# Reshaping an antibody interface on a HicA family toxin

The surface this antibody covers runs from a helix, across neighbouring strands, to an acidic loop, mixing hydrophobic patches with lysines and glutamates. It belongs to a type II toxin-antitoxin system HicA family toxin from the TACK group, and the binder is an Fv with heavy and light variable domains.

Target sequence: MPRITPIDPYKLIKLLSKVGFKPIRQRGSHVILINEEGTRIVVPVHPGKKLKPGLIRIIITEAGLTREKYFRLLEKDC

Starting Fv: VH: QITLKESGPTLVKPTQTLTLTCTVSGFSLSKTSINWIRQPPGKALEWLGVIFSKNVKLYNAAFMSRLTITKDNSKNQVVLTMNNMDPVDTATYYCARPGPENGINEFAYWGQGTLVTVSS VL: DIQMTQSPSSLSASVGDRVTITCKASQDIFLFLAWYQQKPGKAPKLLIYDAKKRATGVPDRFSGSGYGTDFTFTISSLQPEDIATYFCQQSFFTGSTFGQGTKLEIK

All structures and outcomes here are computed predictions, and real binding may differ. Residues are numbered sequentially along each chain, not by an antibody scheme.

At the start, light F30, L31, F32 and Y67 gather around target Y10 on the helix, and light D50 forms a salt bridge with target K14. Light F92, F93 and T94 lie along the strand around target P23. Heavy I104 rests on target S17, while heavy F52, K54 and V56 meet the loop carrying target E36 and E37. Each design is made from the best so far, the incumbent, and compared with it.

## Design 1: heavy P98E

In terms of predicted binding, heavy P98E makes the binder superior to the starting Fv. The proline, in CDR-H3, has no stable contact with the target, whereas the glutamate forms a salt bridge with target K22 on a strand. Elsewhere, heavy F52 gains packing against target I34 and N35, and heavy K54 pairs with target E37.

Giving a target lysine an oppositely charged partner is the simplest explanation, although removing proline's backbone restraint may also help the interface settle. This design becomes the incumbent.

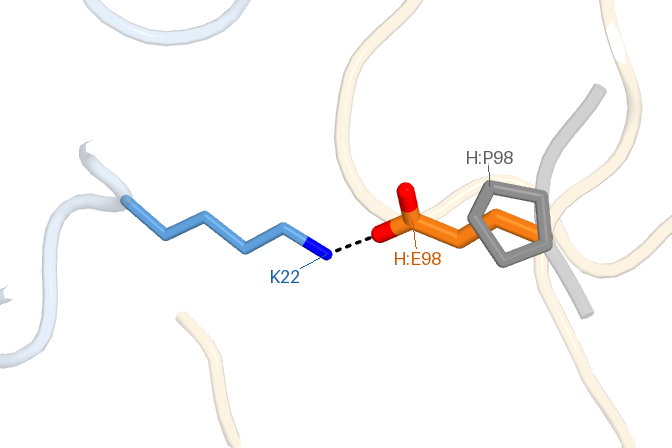
Heavy P98E beside target K22, with the old side chain in gray, the new one in orange and the target in blue. Here and below, any dashes link polar atoms that lie close in one sampled model; the text follows the consensus of the predictions, so the two can differ.

## Design 2: heavy S53L

Heavy S53L yields a binder expected to grip the target less firmly than the incumbent. In CDR-H2, serine's hydrogen bond to target E36 gives way to leucine packing against that glutamate. Heavy F52 also loses target I34 and N35, and heavy K54 stops packing against target E37. A branched, oily side chain plausibly fits poorly beside this acidic loop and disturbs its neighbours. Serine stays.

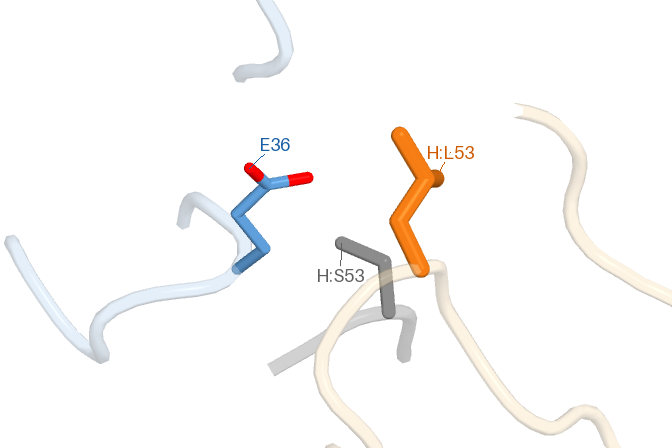
Heavy S53L beside target E36.

## Design 3: heavy K54D/I104G and light D50S

Heavy K54D/I104G with light D50S is predicted to be highly detrimental to binding relative to the incumbent. Beforehand, heavy K54 pairs with target E37, heavy I104 lies against target S17, and light D50 pairs with target K14.

The variant cannot be placed reliably on the target, so its contacts are unknown. Chemically, it puts an acid near two glutamates, deletes a hydrophobic side chain and takes away a lysine's partner. Any of these could contribute, and none is kept.

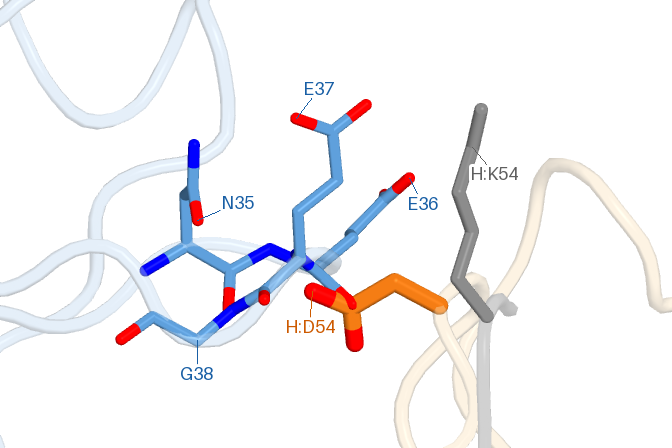
Heavy K54D, laid onto the incumbent's pose, near target N35, E36, E37 and G38.

## Design 4: heavy K54R/V56H/N102E

The heavy K54R/V56H/N102E change decreases the binder's computed affinity. Heavy R54 retains the salt bridge to target E37, but heavy H56 gives up valine's packing on that residue and only grazes target E36. In CDR-H3, heavy N102's backbone hydrogen bond to target K14 is replaced by a glancing contact with target K18. Heavy F52 again loses target I34 and N35. The losses are too scattered to blame on one mutation, and the incumbent stands.

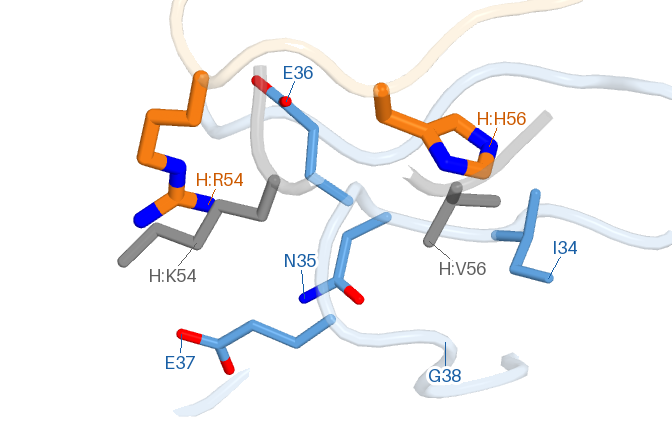
Heavy K54R/V56H beside the target stretch from I34 to G38.

## Design 5: heavy S53H

Carrying heavy S53H, the binder forms a modelled interaction weaker than the incumbent's. Histidine preserves a hydrogen bond to target E36 and adds both packing and a backbone hydrogen bond there. These contacts do not explain the decline, a reminder that more contact need not mean a better design. Serine is retained.

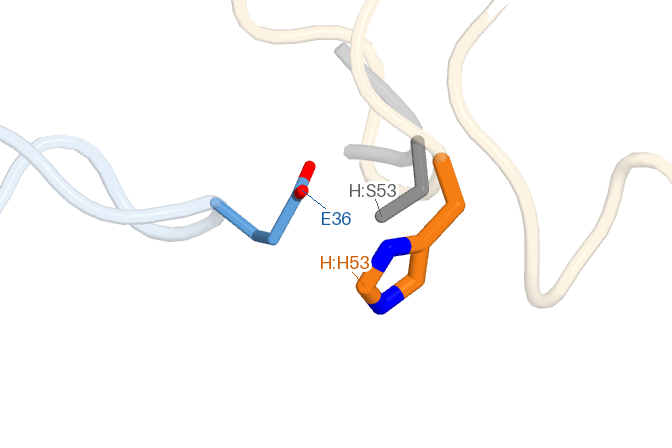
Heavy S53H beside target E36.

## Design 6: light T94V

For predicted binding, light T94V leaves the binder on par with the incumbent. This CDR-L3 threonine makes a backbone-to-backbone hydrogen bond with target P23, and its hydroxyl also bonds to that residue's backbone. Valine, similar in shape but nonpolar, keeps the first bond and trades the second for packing against target K22 and I24. The exchange appears to balance, and the mutation is not adopted here.

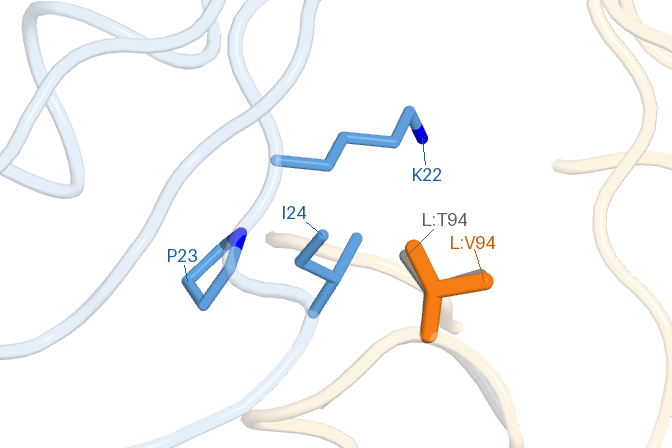
Light T94V beside target K22, P23 and I24.

## Design 7: heavy N105G and light F30E/L31F

Heavy N105G with light F30E/L31F yields a binder predicted to hold the target far less firmly than the incumbent. Heavy N105 has only a faint contact with target K22 to lose. In CDR-L1, light E30 still meets target Y10 but lacks phenylalanine's contact with target V45. Light F31 abandons leucine's place on target Y10 and merely brushes target K14.

Light Y67 also leaves target Y10, though light F92 gains it. Disruption of the hydrophobic cluster around this tyrosine is a plausible cause, but added loop flexibility from glycine could matter too. The set is discarded.

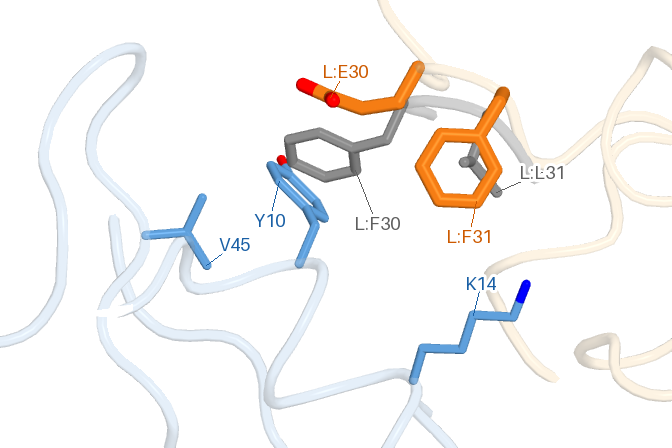
Light F30E/L31F with target Y10, K14 and V45.

## Design 8: light F30W

Light F30W is expected to be neutral for binding relative to the incumbent. Tryptophan covers target Y10 and V45 just as phenylalanine does, suggesting that the patch accepts a larger aromatic ring without rewarding it. Phenylalanine stays.

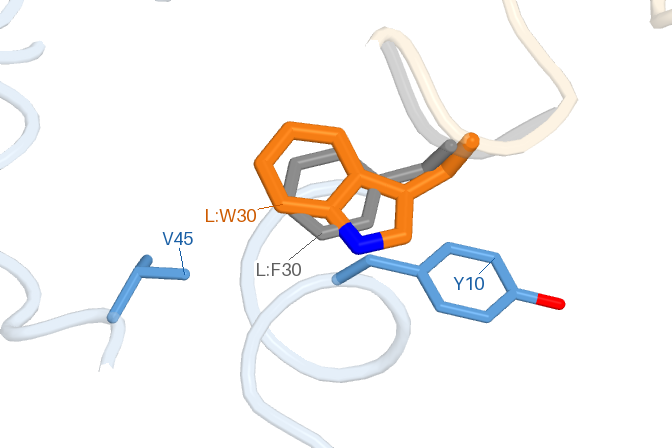
Light F30W beside target Y10 and V45.

## Design 9: heavy K54R and light T94V/G95S

Together, heavy K54R and light T94V/G95S increase the binder's predicted affinity. Heavy R54 keeps lysine's packing against target E36 and E37 and its salt bridge to the latter. Light V94 again trades a hydroxyl bond for packing against target K22 and I24, with the backbone bond intact. Light position 95 makes no lasting target contact as either glycine or serine, and heavy L58 loses target I24.

Light T94V alone was neutral, so the gain seems to involve the other mutations or the combination. Serine might steady CDR-L3, and arginine's broad charged group might suit the acidic loop, but neither is tested alone. All three pass into the new incumbent.

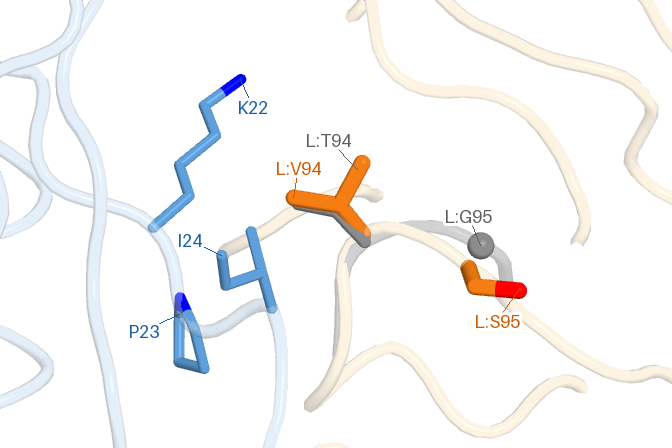
Light T94V/G95S beside target K22, P23 and I24.

## Design 10: heavy S53K/V56R/I104F

With heavy S53K/V56R/I104F, the modelled interaction roughly matches the incumbent's. Heavy S53, by now only skimming target E36, becomes a lysine with a backbone hydrogen bond to it. Heavy R56 adds such a bond too and keeps packing on target E36, but loses target E37. Heavy F104 extends beyond isoleucine's contact with target S17 to reach target I13, K14 and P23.

Further backbone bonds link heavy R54 to target E36 and heavy E101 to target K18. Meanwhile, heavy F52 loses target I34 and N35, and heavy R54 loses packing on target E37. Gains and losses may cancel, and the incumbent remains.

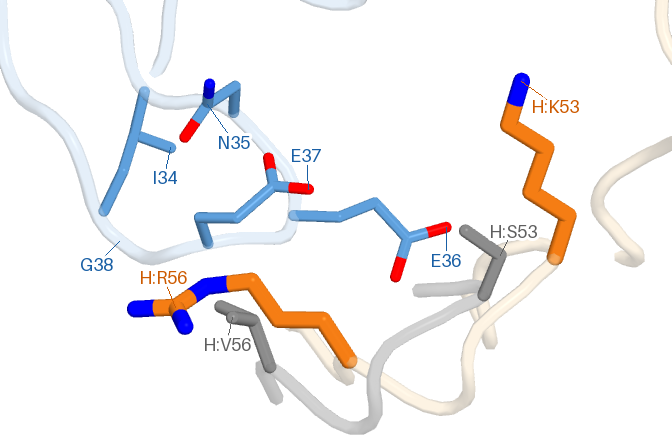
Heavy S53K/V56R beside the target stretch from I34 to G38.

## Design 11: heavy R54N and light L31Y/V94W

In predicted binding, heavy R54N with light L31Y/V94W makes the binder far inferior to the incumbent. Heavy N54 bonds to the backbone of target E37 but cannot supply arginine's salt bridge. Light Y31 rests on target K14 in place of Y10. Light W94 keeps valine's contacts, reaches target I34 and adds hydrogen bonds to the target backbone.

However, the whole pose shifts. Heavy V56 leaves the acidic loop, and heavy E98 loses target K22 and ends up near the like-charged target E36. New contacts from heavy S33 and I104 apparently do not compensate. Tryptophan's bulk may drive the shift, though it is not isolated here. Nothing is carried forward.

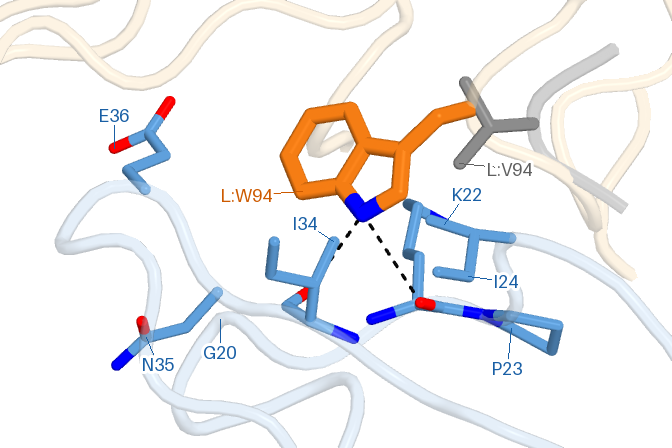
Light V94W among target residues including K22, P23, I24 and I34.

## Design 12: heavy R54Y

Heavy R54Y gives a binder expected to grip less firmly than the incumbent. Tyrosine still lies against target E36 and E37, and heavy I104 gains contact with target K14, but the salt bridge to target E37 disappears. Because packing survives while the charge goes, this single mutation suggests that the positive charge itself matters. Arginine stays.

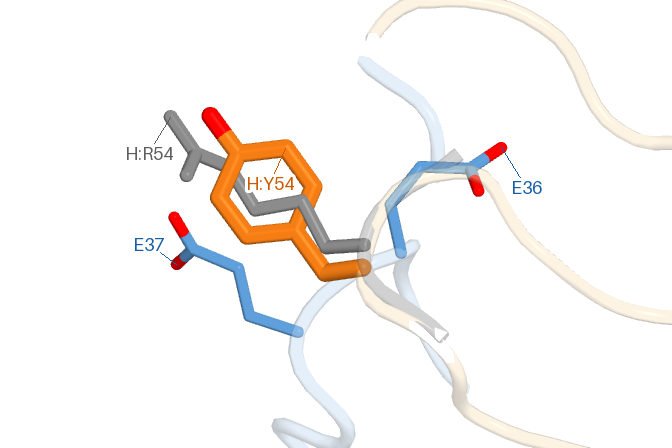
Heavy R54Y beside target E36 and E37.

## Design 13: heavy F52Y and light F30W/F92L

Heavy F52Y with light F30W/F92L is predicted to be about neutral for binding relative to the incumbent. Heavy Y52 keeps target N35 and E36 but loses I34. The smaller light L92 keeps target P23 while releasing I13 and V31, and light W30 adds target I13 to Y10 and V45. The tryptophan may partly cover surface that leucine leaves open. The incumbent is unchanged.

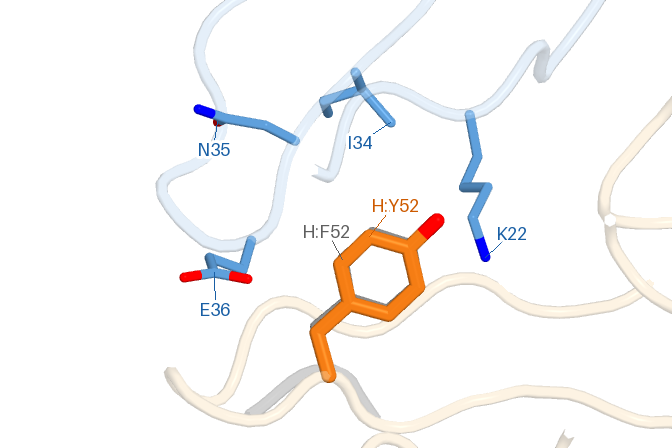
Heavy F52Y with target K22, I34, N35 and E36.

## Design 14: light L31W/D50L/V94R

The light L31W/D50L/V94R change sharply decreases computed affinity. In the incumbent, these positions respectively contact target Y10, pair with target K14 and hold the target strand from K22 to I24. No dependable pose emerges for the variant. Crowding at the helix, loss of the salt bridge and a positive charge beside target K22 are all possible causes. The mutations are dropped.

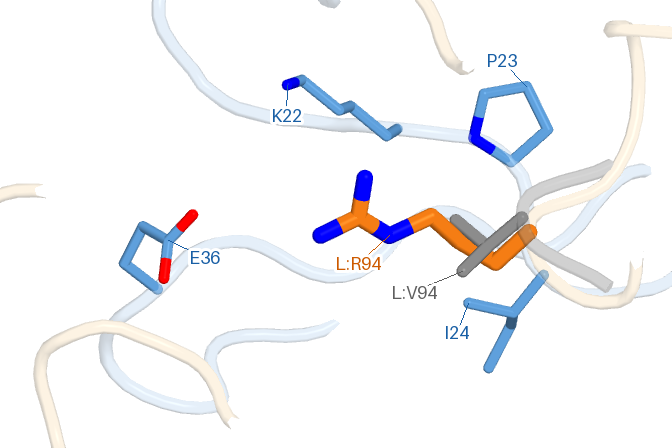
Light V94R with target K22, P23, I24 and E36.

## Design 15: light F30W

Carrying light F30W on the current background, the binder forms a predicted interaction about as strong as the incumbent's. Either ring contacts target Y10 and V45. Heavy S33 and S53 gain hydrogen bonds to target E36, and heavy N102 meets target K18, without evident benefit. Phenylalanine is again retained.

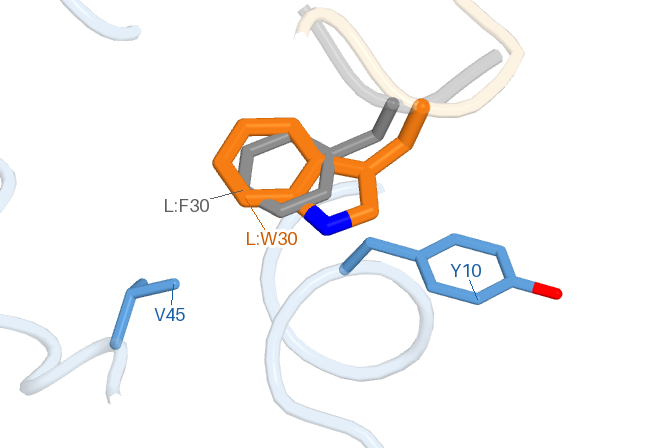
Light F30W beside target Y10 and V45.

## The resulting Fv

The best overall is design 9, which carries heavy P98E/K54R and light T94V/G95S. It is predicted to bind far better than the starting Fv, and its interface is modelled with confidence.

Final Fv: VH: QITLKESGPTLVKPTQTLTLTCTVSGFSLSKTSINWIRQPPGKALEWLGVIFSRNVKLYNAAFMSRLTITKDNSKNQVVLTMNNMDPVDTATYYCAREGPENGINEFAYWGQGTLVTVSS VL: DIQMTQSPSSLSASVGDRVTITCKASQDIFLFLAWYQQKPGKAPKLLIYDAKKRATGVPDRFSGSGYGTDFTFTISSLQPEDIATYFCQQSFFVSSTFGQGTKLEIK

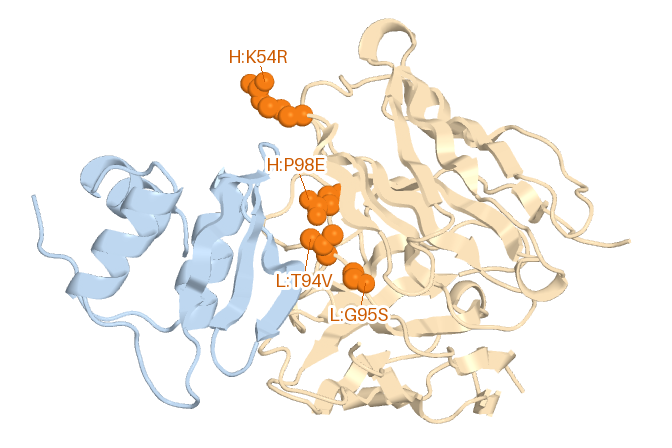
The final complex, with the target in pale blue, the binder in pale orange and side chains that differ from the start as orange spheres.

## What this target wants from a binder

The predictions favor complementary charges: an acid at heavy 98 for target K22 and a basic residue at heavy 54 for target E37, each supported by a single mutation. An acid at light 50 for target K14 also looks worth keeping, although it was only ever removed alongside other changes.

They also favor hydrophobic cover for target Y10, with phenylalanine or tryptophan at light 30 beside light L31, F32 and Y67. Along the strand, light F92 and F93 supply packing, and a compact threonine or valine at light 94 maintains the backbone bond to target P23. Heavy F52 and V56 pack against the acidic loop.

The predictions argue against leucine or histidine at heavy 53 and against removing the positive charge at heavy 54. They most strongly disfavor combinations that break salt bridges or loosen the cluster around target Y10, even when a bulkier side chain adds contacts elsewhere.